User: The target is 2'-5' RNA ligase from Ignavibacteria.

Target sequence: MSLLVLSYPEIEKKDYDWIQSIRESHDERYYKVVEPHFTIVFPTFNIDKNIFINHIISKTKKIKPFYFVLRCAMIVKDSFSDYTDVFLIPEEGFRIFIKLHDLLYTGPLTKELRLNIPFIPHLGVANNKDAKKCKKLADKLNGQKIEIAGSINSLDIVWHEGENTNTLKKIFYNP

Starting binder sequence: STTVEADGYIVEVKKADVQPVKEGDKTIYYVAAEALARKISDSEAADYNVLLKIEDGKISADILDN

All structures and binding effects here are computed, not measured.

Is Y30→E in the binder tolerated without loss of affinity?

Expert: No, predicted affinity falls sharply. Y30, on the binder's third strand, rests against target I51, G107 and P108, and the mutant has no reliable bound structure. A charged carboxylate is probably a poor substitute for a ring on this nonpolar patch.

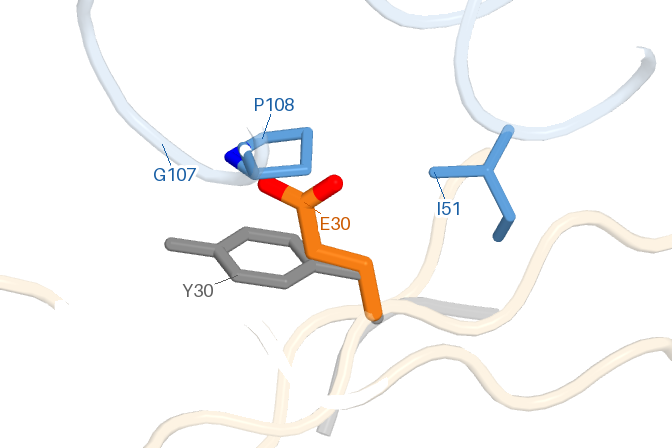
Y30→E overlaid on the earlier pose, with the old side chain gray, the new one orange and target I51, G107 and P108 blue. Only one of the repeated predictions is pictured each time, with dashes for its possible hydrogen bonds; some don't hold up in repeat predictions, and the text doesn't count them.

User: Is L64→F harmful or helpful?

Expert: Harmful, according to the prediction. L64 sits in a binder loop and touches target N54, I57 and S58 along a helix. With phenylalanine, the binder's placement becomes uncertain, perhaps because a rigid ring fits there less well than leucine.

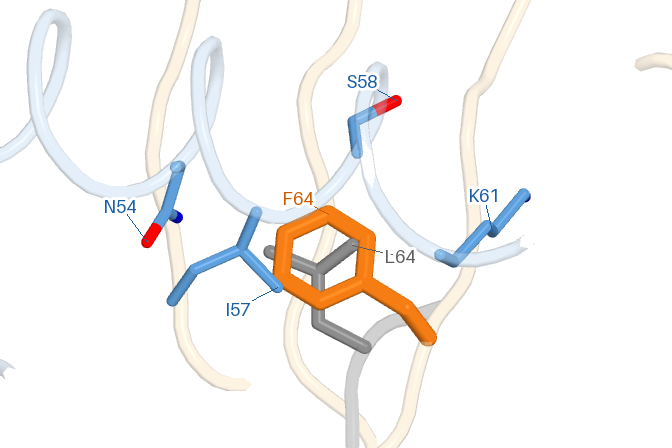
L64→F beside target N54, I57, S58 and K61.

User: Is binding preserved, improved, or reduced following L51→Y?

Expert: Greatly reduced, in the model. Binder L51, on the fourth strand, lies against target N54 and H55. No dependable complex emerges with tyrosine, which may be too bulky so close to the helix.

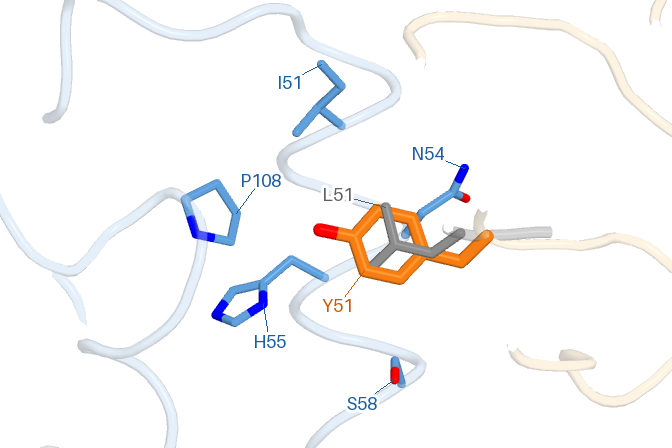
L51→Y with target I51, N54, H55, S58 and P108.

User: Is V21→L tolerated without loss of affinity?

Expert: Yes, and predicted affinity even improves. V21, on the binder's second strand, only grazes target P108 and K111, whereas leucine settles against P108. Its extra carbon probably supplies the reach to cover the nonpolar proline ring. This mutant becomes the current lead.

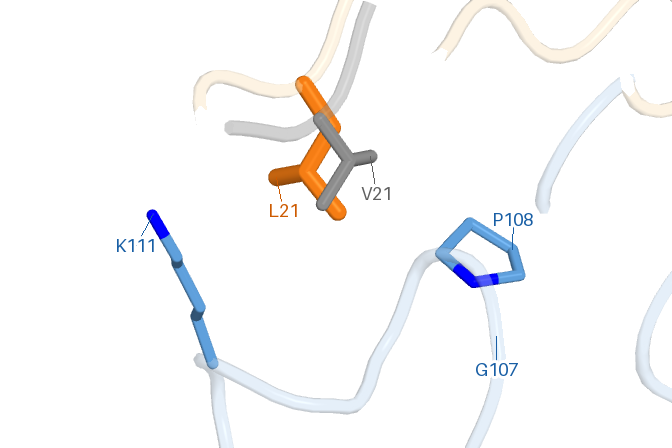
V21→L near target G107, P108 and K111.

User: Is D17→F together with N49→R harmful or helpful?

Expert: Very harmful to predicted binding. Binder D17, on the second strand, sits against the like-charged target D48 and hydrogen-bonds to target N50. Binder N49, on the fourth, hardly reaches target N54. The mutant cannot be placed reliably. Phenylalanine removes the charge but cannot make that hydrogen bond, which may matter, though either mutation could be responsible.

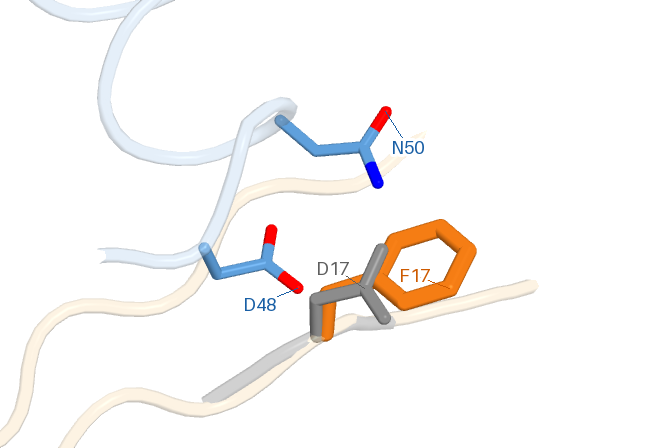
D17→F beside target D48 and N50.

User: Is binding preserved, improved, or reduced following Q19→Y with L64→F?

Expert: It is predicted to be much reduced. Binder Q19, on the second strand, touches target I47 and I51 and hydrogen-bonds to the backbone of target D48, while binder L64 meets the helix. The new rings may fit poorly, but their contacts are uncertain. L64→F is already unfavorable alone, so tyrosine's share is unclear.

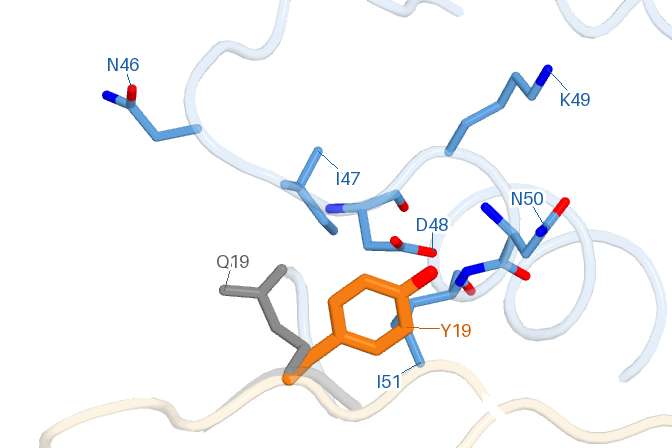
Q19→Y overlaid on the earlier pose, with target N46 through I51.

User: Is L64→H tolerated without loss of affinity?

Expert: No, a large loss is expected. Leucine's fit against target N54, I57 and S58 gives way to an ill-defined complex. Both histidine and phenylalanine fare worse here, suggesting that this spot prefers a branched aliphatic side chain to a flat ring.

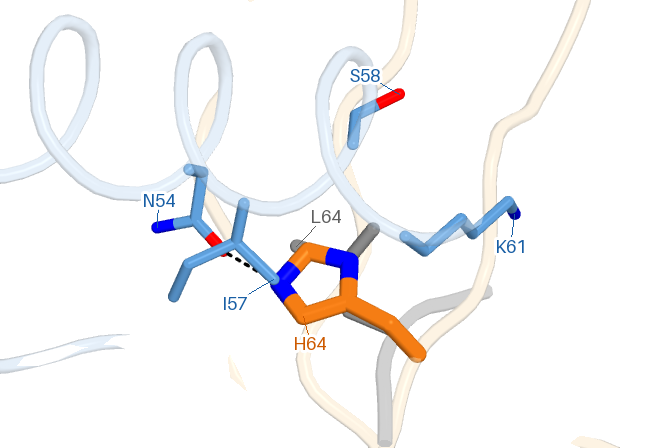
L64→H beside target N54, I57, S58 and K61.

User: Is pairing D62→E with L64→F harmful or helpful?

Expert: Strongly harmful, by the prediction. D62, on the binder's fifth strand, hydrogen-bonds to target S58 and forms a salt bridge with target K61, next to where binder L64 rests. The mutant has no trustworthy bound arrangement. Glutamate keeps the charge but may overshoot these partners, although its effect is not isolated from that of L64→F.

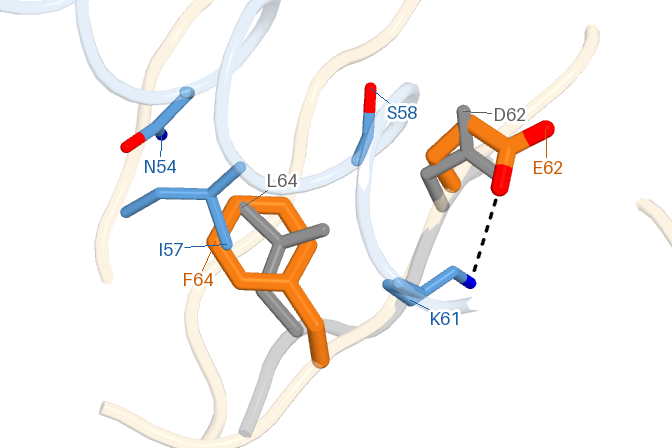
D62→E and L64→F with target N54, I57, S58 and K61.

User: Is binding preserved, improved, or reduced following Y30→Q?

Expert: Modelled binding is sharply reduced. The ring covering target I51, G107 and P108 is gone, and no clear binding mode remains. Since neutral glutamine fares badly just as glutamate does, the missing aromatic surface is a likelier cause than charge alone.

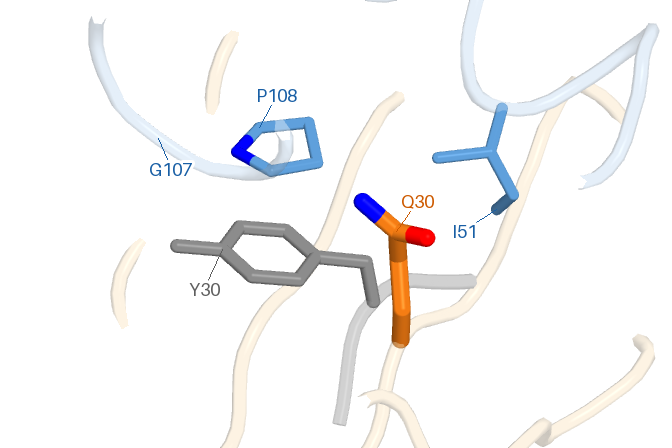
Y30→Q overlaid on the earlier pose, with target I51, G107 and P108.

User: Are D17→S and Q19→M together tolerated without loss of affinity?

Expert: Yes, and computed affinity rises. Binder S17 hydrogen-bonds to target D48, which aspartate probably repels, and touches target I51. Binder M19 gives up glutamine's hydrogen bond but keeps target I47 and I51 and adds P108, a nonpolar group that should suit methionine. Elsewhere, binder L21 gains contact with target K111, while binder Y30 loses target I51. This comparison cannot divide the credit, and both mutations join V21→L in the current lead.

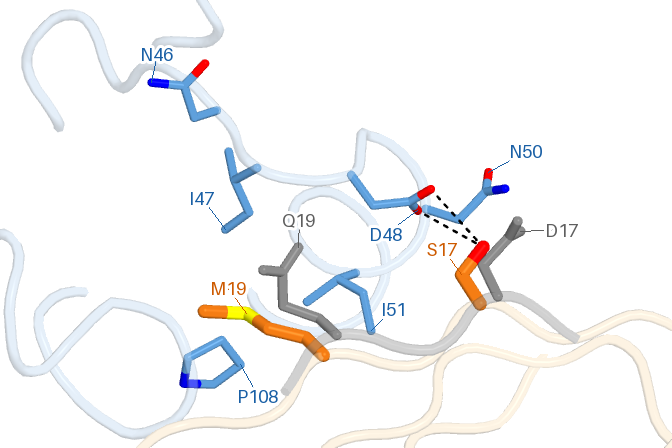
D17→S and Q19→M with target N46, I47, D48, N50, I51 and P108.

User: Is L51→M harmful or helpful?

Expert: Helpful, the prediction suggests. Binder M51 keeps leucine's contacts with target N54 and H55 and also reaches target I51. A slender, flexible chain can presumably follow the helix surface where tyrosine cannot. The current lead takes on this mutation.

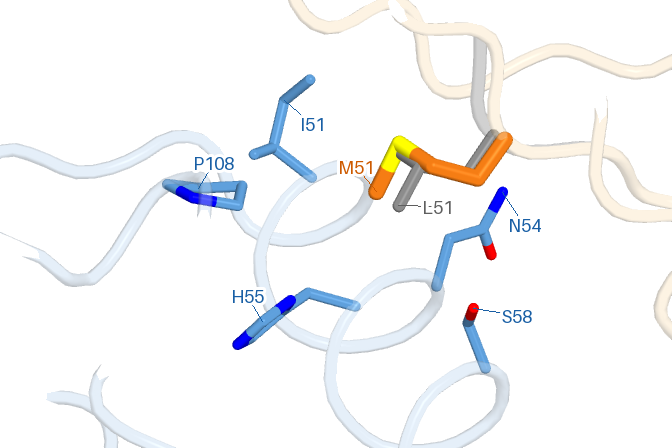
L51→M with target I51, N54, H55, S58 and P108.

User: Is binding preserved, improved, or reduced following V31→R?

Expert: Heavily reduced, as modelled. V31, on the binder's third strand, only brushes target I51, and the mutant's position on the target is unresolved. So marginal a contact does not explain the loss. Valine favors strands, so it may be supporting the binder's own fold.

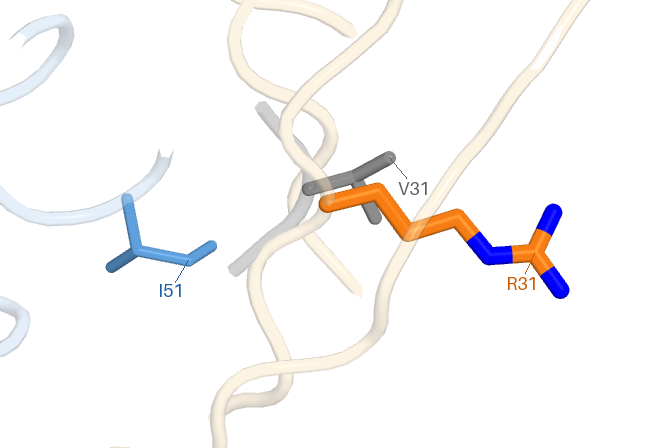
V31→R overlaid on the earlier pose, near target I51.

User: Is V31→R combined with N49→Y tolerated without loss of affinity?

Expert: No, predicted affinity drops steeply. Binder V31 and N49 merely skim target I51 and N54, respectively, and no convincing complex is found for the mutant. V31→R alone is enough for a large loss, so this says little about tyrosine.

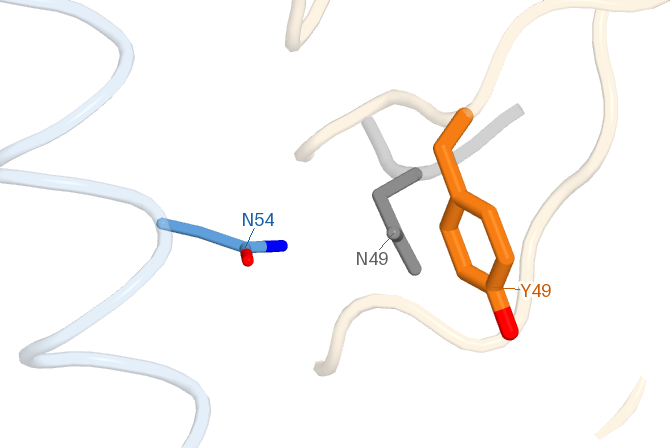
N49→Y overlaid on the earlier pose, near target N54.

User: Is S17→N with M51→D harmful or helpful?

Expert: Severely harmful, in the model. In the current lead, S17 hydrogen-bonds to target D48 and N50, and M51 lies across target I51, N54 and H55. The replacements' contacts cannot be assigned with confidence. Short, charged aspartate probably forfeits methionine's packing, but asparagine may contribute too.

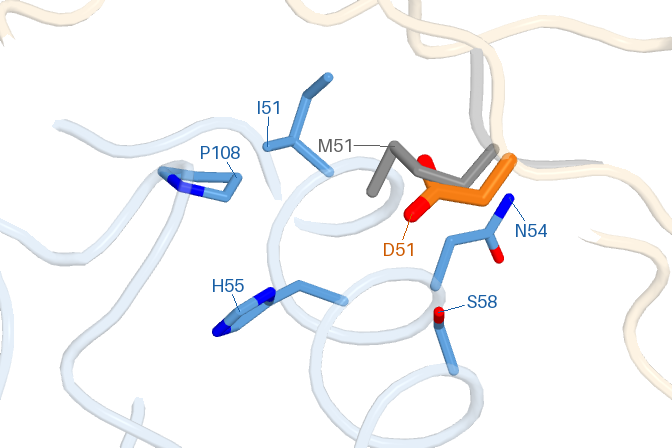
M51→D overlaid on the earlier pose, with target I51, N54, H55, S58 and P108.

User: Is binding preserved, improved, or reduced following M19→Q?

Expert: Predicted binding is reduced. Glutamine recovers its hydrogen bond to the backbone of target D48 but no longer reaches target P108. Target I51 also regains contact with binder Y30 and loses binder S17. This reversal shows that methionine helps in its own right here, probably because its nonpolar packing outweighs the hydrogen bond. M19 stays.

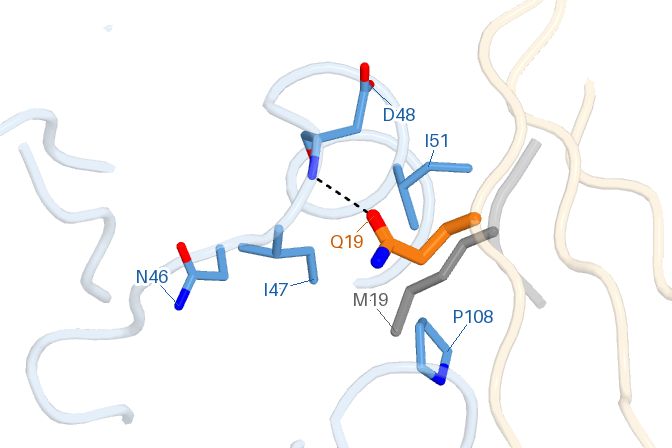
M19→Q with target N46, I47, D48, I51 and P108.

User: Which design is best overall?

Expert: The current lead, carrying D17→S, Q19→M, V21→L and L51→M. It is predicted to bind far better than the starting design, with a confidently modelled interface.

Its sequence: STTVEADGYIVEVKKASVMPLKEGDKTIYYVAAEALARKISDSEAADYNVMLKIEDGKISADILDN

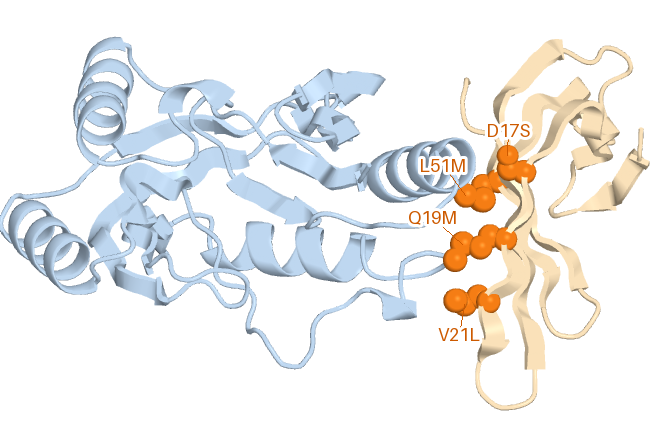
The whole final complex, with the target pale blue, the binder pale orange and side chains that differ from the start as orange spheres.

User: What does this target want from a binder?

Expert: The predictions favor a sheet that lays nonpolar side chains over target I47, I51 and P108 and along the helix bearing N54. On the binder, that means flexible methionines at 19 and 51, leucines at 21 and 64, and the ring of Y30 over target G107 and P108. Small binder A32 also sits against target N50, I51 and N54, though no mutant tests it.

Polar contacts complete the modelled interface. Binder S17 hydrogen-bonds to target D48 and N50, and binder D62 pairs with target S58 and K61. The backbones of binder K22, V50 and I63 hydrogen-bond to target K111, N54 and K61, respectively.

In the binder, the predictions argue against glutamate or glutamine at 30, rings at 51 or 64, arginine at 31 and a return to glutamine at 19. A negative charge facing target D48 and aspartate at binder position 51 also look best avoided, although that evidence comes only from paired mutations.